# Designing a minibinder for a DsrE/DsrF-like protein

The target was a DsrE/DsrF-like family protein from Alcanivoracaceae.

Target sequence: MSPLLICRTPPHQDDSLAELLDMALTLAAFGQSVTLLFLGEAIQHLIGHGPATGRRDITELLNALSDYGITCAAPHSALETVTPFVPVTAVNDDALPALLAQASHAWGW

Starting binder sequence: SAAARRRRARMRLFIEGDRVVAEARLDEPLPNPAAPVDPLEDPALAGVPVEVRRSRNVVRLYVPAEYSTAEVPFAMRDELRRLVLEQ

Co-folded model of the target and the binder:
């Protein structure tokens, strides 16, 4: 049904988000509606940190995700502490277990 | 895995023409250049025409786009990771 891709690592730690975006774009190109869920320290990707030393800069790609039918999401509690530079769907913390249980493909780092 | 980070591979997944491509680019050549690169263990790739290309620092899997349903892109990524981590 709808893929759920989960990012759990902060900016500058590794290429996890860049690799998840590659997957999301591939799935979207074949007509799947993809949700990219940012948990824990991964929320820091959404507040506009500069290019990582020695890593891909994905800032412009994050701004374009809605054009591909890819939704960025994060827990409501995490969004209370930051101001994202892209649209982010808030997931009530109570609804998170149900969201994860209903996902057709849960994939994460 | 922790092993993948130590080997330092840059992984990409993208569409090129009419094929899905999974690519691993290694900072250092694989330690066993004679090792087979056969990505056929994942059930999601059964019956899927997978082309494997390998150079000293790059391994690629190619799958025609018409086979890119549901599990195939995930299986390509997982198989590529397995191939470049070497057991």
């Amino acid at each position: 049904m709808s893929p759920l891709l989960i990012c759990r690592t902060p900016p500058h730690q590794d290429d996890s988000l860049a690799e998840l975006l590659d997957m999301a774009l591939t799935l979207a190109a074949f007509g799947q509606s993809v949700t990219l869920l940012f948990l824990g320290e991964a929320i820091q990707h959404l507040i506009g940190h500069g290019p990582a030393t020695g890593r891909r800069d994905i800032t412009e790609l994050l701004n374009a995700l809605s054009d591909y039918g890819i939704t960025c999401a994060a827990p409501h509690s995490a969004l209370e502490t930051v101001t994202p530079f892209v649209p982010v769907t808030a997931v009530n913390d109570d609804a998170l277990p149900a969201l994860l249980a209903q996902a057709s493909h849960a994939w994460g780092w | 895995s922790a092993a993948a980070r130590r080997r330092r591979a840059r992984m990409r997944l993208f569409i090129e023409g009419d094929r899905v491509v999974a690519e691993a680019r290694l900072d250092e050549p694989l330690p066993n250049p004679a090792a087979p690169v056969d990505p056929l263990e994942d059930p999601a790739l059964a019956g899927v025409p997978v082309e494997v290309r390998r150079s000293r620092n790059v391994v690629r899997l190619y799958v025609p786009a018409e086979y890119s349903t549901a599990e195939v892109p995930f299986a390509m990524r997982d198989e590529l990771r397995r191939l470049v981590l070497e057991q």

All structures and outcomes here were computed predictions, not laboratory measurements.

## 1. Position 71

The first candidate had isoleucine in place of the binder's Glu71. Predicted binding was greatly diminished.

Glu71, on the binder's helix, had rested against the target's His105 and hydrogen-bonded to it. Isoleucine's side chain cannot make that bond, but the candidate had no reliable placement on the target, so the cause remained uncertain.

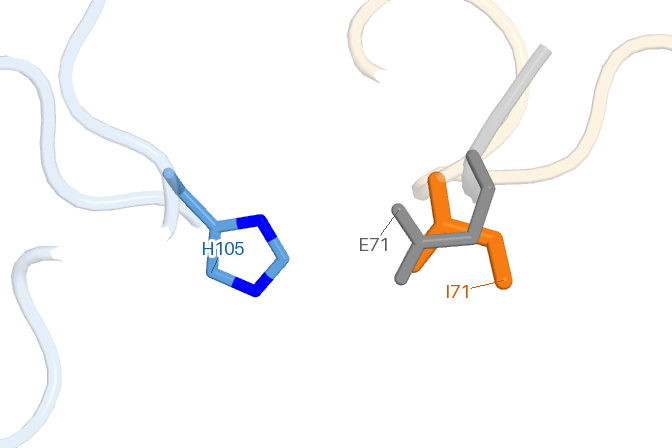
Isoleucine in place of Glu71 near the target's His105, with the old side chain gray, the new one orange and target residues blue. In every panel, a dashed line is a polar contact in that particular model; the text goes by what most predictions agree on, which may be fewer bonds.

## 2. Positions 14 and 77

With arginine in place of Phe14 and tryptophan in place of Arg77, the binder was predicted to fall far behind the best design so far.

Phe14 had only grazed the target's Thr26, whereas Arg77 had formed a salt bridge with its Glu19 and lain against its Trp107 and Trp109. No dependable complex emerged. A bulky ring might have fitted poorly at 77, but neither mutation could be blamed alone.

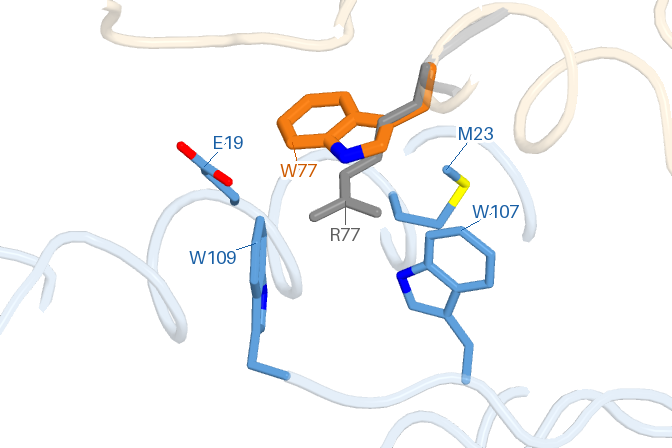
Tryptophan in place of Arg77, overlaid on the earlier design's pose, with the target's Glu19, Met23, Trp107 and Trp109.

## 3. Position 73

The verdict on isoleucine in place of Pro73 was improved predicted binding, and this candidate became the best design so far.

Pro73 had touched Met23, Thr26 and Leu27 on a target helix. Ile73 exchanged Met23 for Phe30, and the binder's Phe74 gained the target's Pro3. A larger hydrophobic side chain plausibly suited this mostly nonpolar surface. The gain came despite losing Glu71's hydrogen bond and a salt bridge from the binder's Arg81 to the target's Glu19.

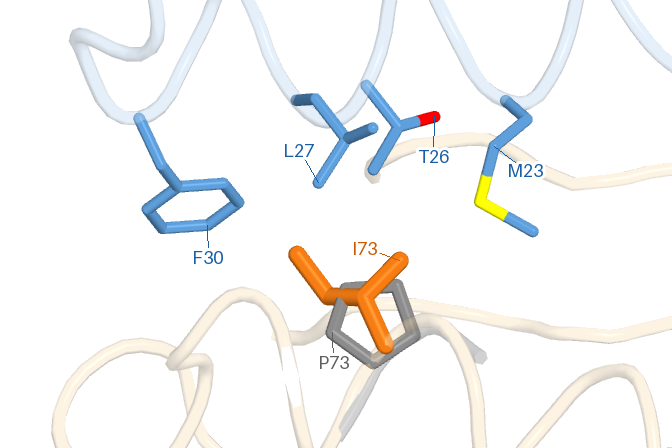
Isoleucine in place of Pro73, with the target's Met23, Thr26, Leu27 and Phe30.

## 4. Position 74

Isoleucine in place of Phe74 came next: predicted binding held steady, and the mutation was not kept.

The phenylalanine ring had contacted the target's Pro3, Leu5, Met23, Leu27, His105 and Trp107. The smaller isoleucine reached only Met23 and His105. The binder's Glu71 regained its hydrogen bond to His105, which may have offset the lost packing.

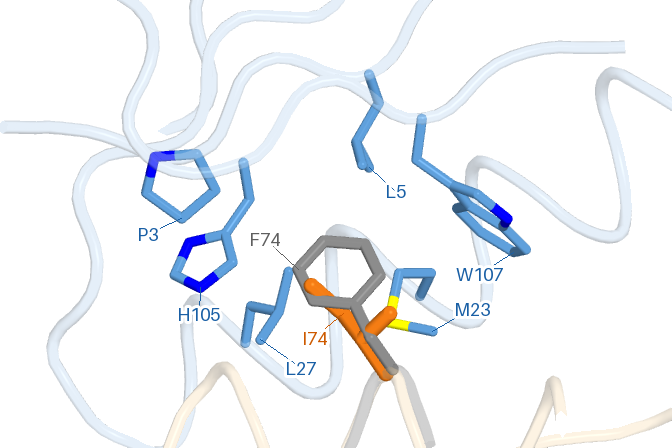
Isoleucine in place of Phe74, with the target's Pro3, Leu5, Met23, Leu27, His105 and Trp107.

## 5. Position 13

Here valine was examined in place of Leu13. It diminished predicted binding and was dropped.

Leu13, on the binder's first strand, had nestled against the target's Asp22, Met23 and Thr26, with a backbone hydrogen bond to Asp22. Val13 lost Asp22 and bonded through its backbone to Thr26 instead. The binder's Arg12 also stopped packing against Asp22, while its Met11 gained a backbone bond to the target's Glu19. The shorter side chain seemed to seat the strand less favorably.

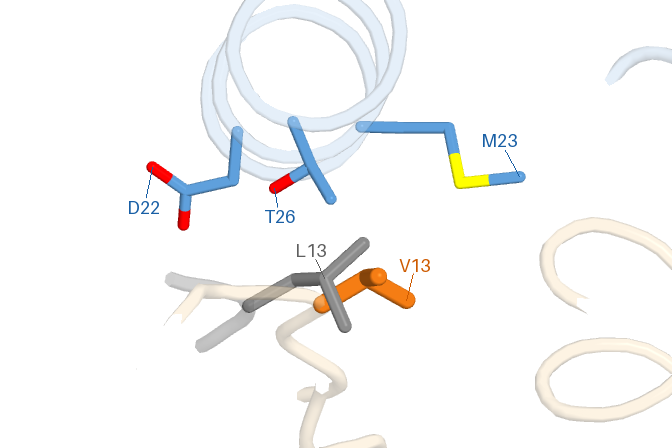
Valine in place of Leu13, with the target's Asp22, Met23 and Thr26.

## 6. Positions 20 and 78

Tested together, serine in place of Val20 and leucine in place of Asp78 came out far behind the best design so far in the prediction.

Val20 had covered the target's Thr26 and Phe30; the small, polar serine kept only Phe30. Leu78 touched the target's Trp107 as Asp78 had, and the binder's Ile15 gained the target's Ala29. Lost hydrophobic cover at 20 was a plausible cause, though the mutations were never separated.

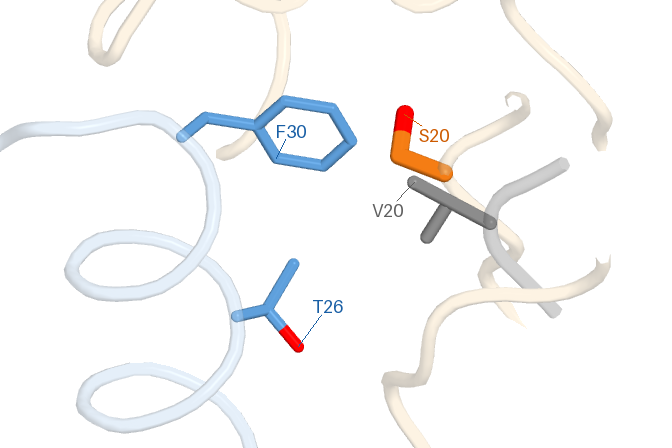
Serine in place of Val20, with the target's Thr26 and Phe30.

## 7. Positions 6 and 10

For valine in place of Arg6 and lysine in place of Arg10, the verdict was essentially unchanged predicted binding. Neither was retained.

Neither arginine had engaged the target consistently, nor did Val6. Lys10 formed a salt bridge with the target's Asp15, but exposed ion pairs often add little because water competes for both charges.

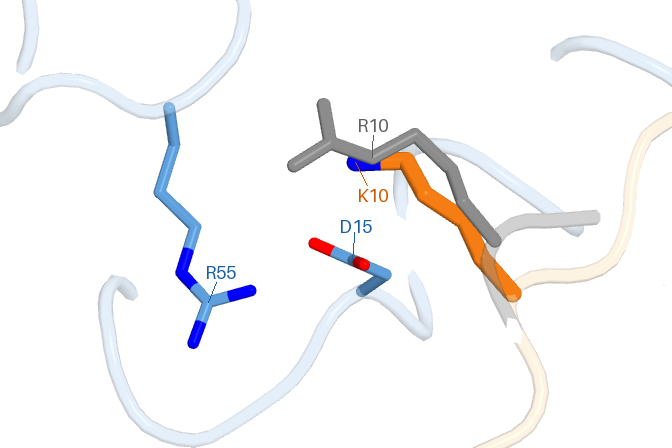
Lysine in place of Arg10, with the target's Asp15 and Arg55.

## 8. Position 12

The next candidate carried tyrosine in place of Arg12: predicted binding deteriorated sharply.

Arg12 had lain against the target's Asp22 and formed a salt bridge with it, despite the like charge of the target's Arg56 nearby. Tyrosine hardly reached Asp22, and the binder's Val20 lost the target's Thr26. New links from binder Arg10 to target Asp15 and from binder Met11 to target Glu19 evidently did not compensate.

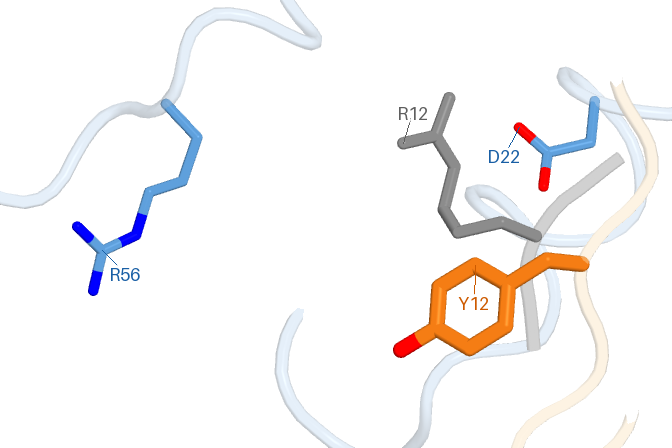
Tyrosine in place of Arg12, with the target's Asp22 and Arg56.

## 9. Positions 68 and 73

Leucine in place of Ser68 was examined with methionine in place of Ile73. Predicted binding was greatly diminished.

Ser68, in a binder loop, had touched the target's Phe30, as had Ile73. Larger side chains might have crowded that ring, but without a trustworthy pose the responsible mutation could not be identified.

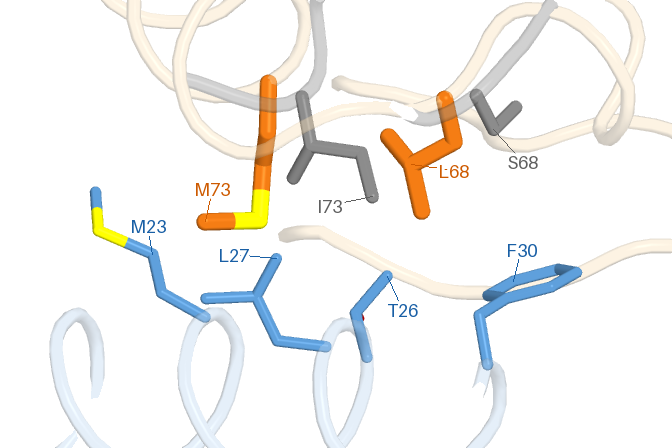
Methionine in place of Ile73 and leucine in place of Ser68, with the target's Met23, Thr26, Leu27 and Phe30.

## 10. Position 12

With phenylalanine in place of Arg12, the candidate was expected to trail the best design so far by a wide margin.

Like tyrosine, phenylalanine gave up the salt bridge and merely brushed the target's Asp22. An uncharged ring appeared to be a poor partner for this carboxylate, with or without a hydroxyl.

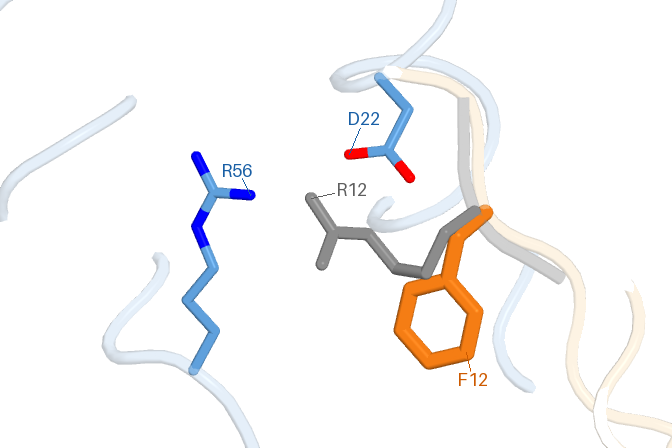
Phenylalanine in place of Arg12, with the target's Asp22 and Arg56.

## 11. Position 73

The verdict on leucine in place of Ile73 was little change in predicted binding, so isoleucine stayed.

Leucine kept the target's Thr26 and Leu27 and traded Phe30 for Met23, while the binder's Leu13 stopped packing against the target's Asp22. These were proline's old partners, suggesting that the earlier gain owed more to hydrophobic bulk or the removal of a helix proline than to reaching Phe30.

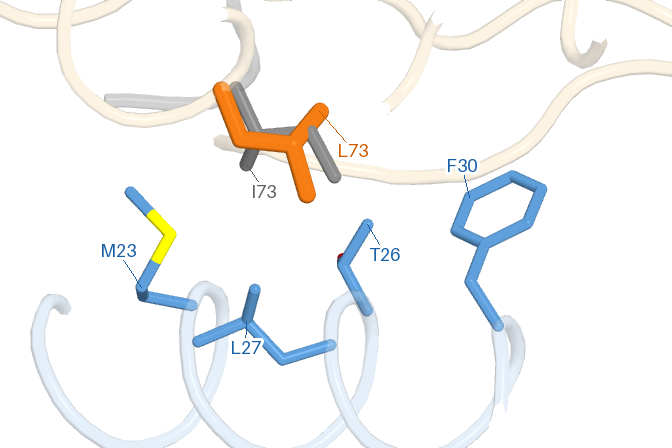
Leucine in place of Ile73, with the target's Met23, Thr26, Leu27 and Phe30.

## 12. Position 12

Lysine in place of Arg12 followed: modelled binding deteriorated steeply.

Although still positive, lysine made no salt bridge and scarcely met the target's Asp22. Charge alone was apparently insufficient. Arginine's longer reach and flat guanidinium group, which can pair with both carboxylate oxygens, probably mattered.

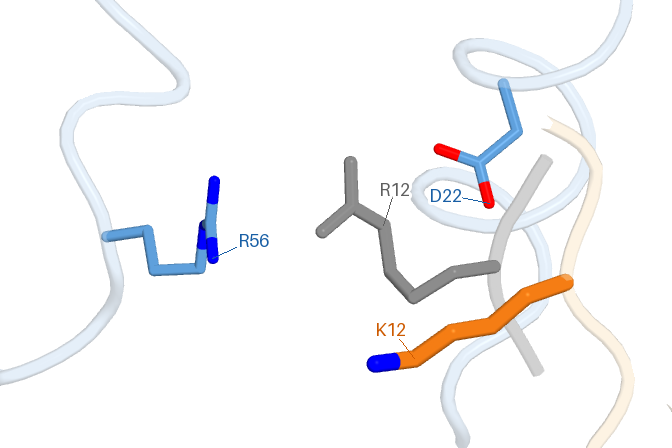
Lysine in place of Arg12, with the target's Asp22 and Arg56.

## 13. Position 68

Here lysine was examined in place of Ser68. It severely diminished predicted binding.

Serine had sat against the target's Phe30, whereas the lysine candidate could not be positioned with confidence. A long, charged side chain may have been hard to accommodate there, though no contacts were available to confirm this.

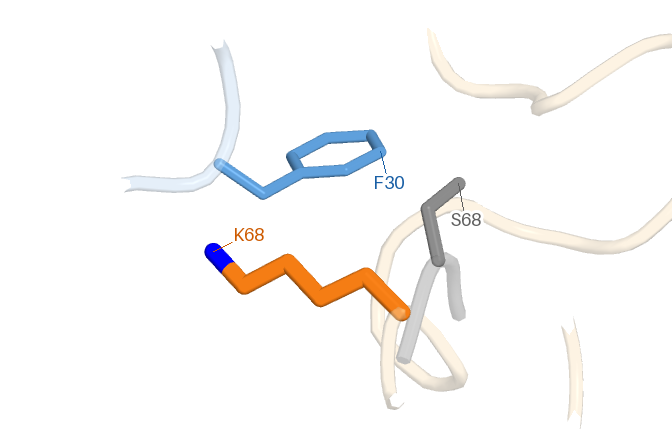
Lysine in place of Ser68, with the target's Phe30.

## 14. Positions 14 and 77

Threonine in place of Phe14, with methionine in place of Arg77, was predicted to finish about level with the best design so far. Neither was adopted.

Position 14 still only skimmed the target's Thr26. Met77 kept arginine's contacts with the target's Met23 and Trp107 but lost Trp109, suggesting that a flexible, uncharged chain could do much of the same packing.

Elsewhere, gains and losses seemed to balance. The binder's Met11 gained a backbone bond to the target's Glu19 and contact with its Trp107, and the target's Thr26 exchanged the binder's Ile73 for Ile15. The target's Asp22 lost packing from Arg12 and the backbone bond from Leu13.

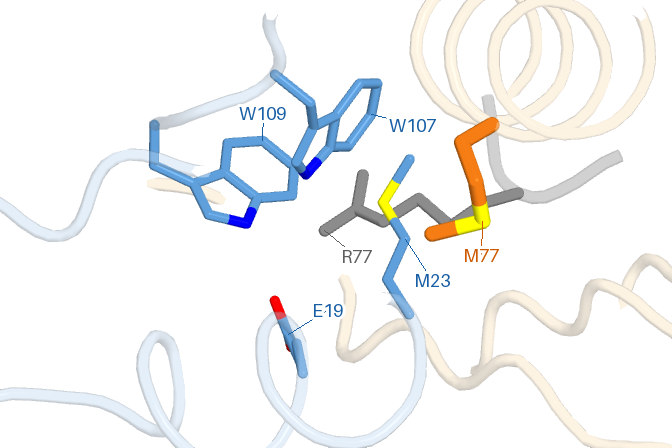
Methionine in place of Arg77, with the target's Glu19, Met23, Trp107 and Trp109.

## 15. Positions 13 and 68

For methionine in place of Leu13 and isoleucine in place of Ser68, the verdict was improved predicted binding. Both were carried forward into the new best design so far.

Met13 preserved the backbone bond to the target's Asp22 and the packing against Met23 and Thr26, though it no longer packed against Asp22. Ile68 met the target's Phe30 as serine had, while the binder's Ile73 lost that contact. Isoleucine may have offered the ring a better nonpolar surface, but neither mutation was tested alone.

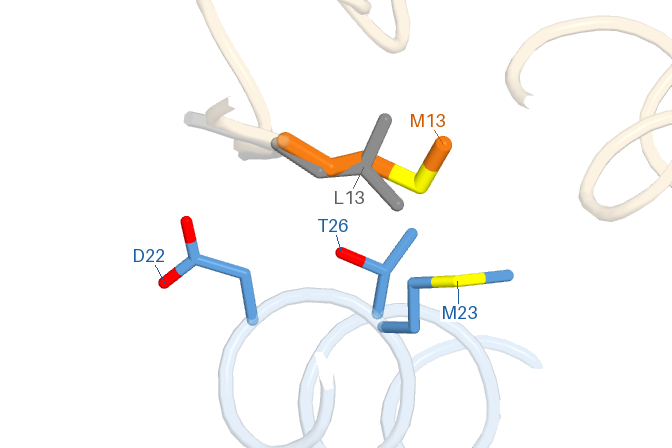
Methionine in place of Leu13, with the target's Asp22, Met23 and Thr26.

## 16. Positions 71 and 74

Aspartate was put in place of Glu71 and glutamine in place of Phe74: predicted binding deteriorated, and both were discarded.

The shorter Asp71 lost the target's His105, and the polar Gln74 retained only Trp107 from phenylalanine's broad patch. The binder's Ala70 lost the target's Gln32, while its Met13 gained packing against the target's Asp22. Since isoleucine had been tolerated at 74, polarity may have mattered more than size, although Asp71 could have contributed.

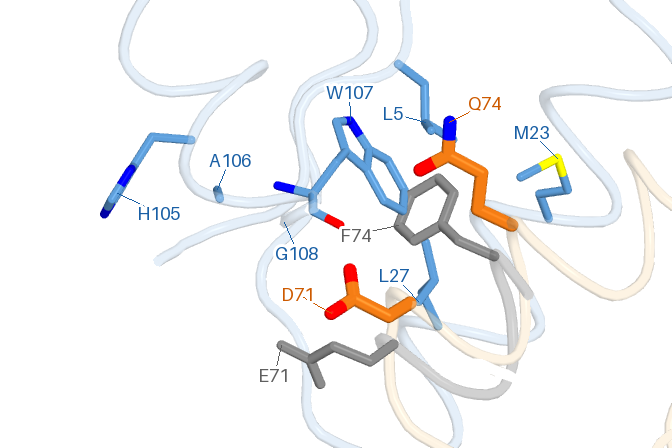
Glutamine in place of Phe74 and aspartate in place of Glu71, with target residues including Leu5, Met23, Leu27, His105 and Trp107.

## What the target favored

The best design overall was candidate 15, carrying Met13, Ile68 and Ile73. It was predicted to bind far better than the starting design, with a confidently modelled interface.

Final binder sequence: SAAARRRRARMRMFIEGDRVVAEARLDEPLPNPAAPVDPLEDPALAGVPVEVRRSRNVVRLYVPAEYITAEVIFAMRDELRRLVLEQ

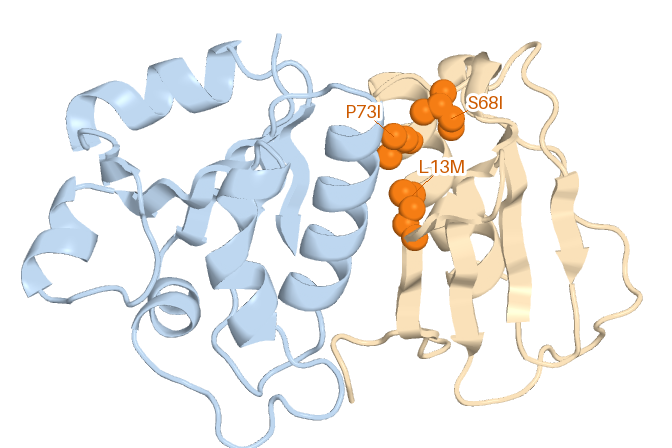
The final complex, with the target pale blue, the binder pale orange and side chains that differ from the start as orange spheres.

On the binder's first strand, the predictions favored arginine at 12, paired with the target's Asp22, and leucine or methionine at 13, against its Met23 and Thr26. Around the target's Phe30, the best design placed the nonpolar Ile15, Val20, Ala65 and Ile68.

On the binder's helix, they favored isoleucine or leucine at 73 over the target's Thr26 and Leu27, phenylalanine or isoleucine at 74 by its Met23 and His105, and glutamate at 71 beside His105. Arg77 bridged to the target's Glu19 and lay against its tryptophans, though methionine was tolerated there alongside Thr14.

The predictions argued against lysine or aromatic rings at 12, valine at 13, lysine at 68 and isoleucine at 71. Serine at 20, glutamine at 74, tryptophan at 77 and the combination of Leu68 with Met73 were also suspect, but the evidence came only from paired mutations.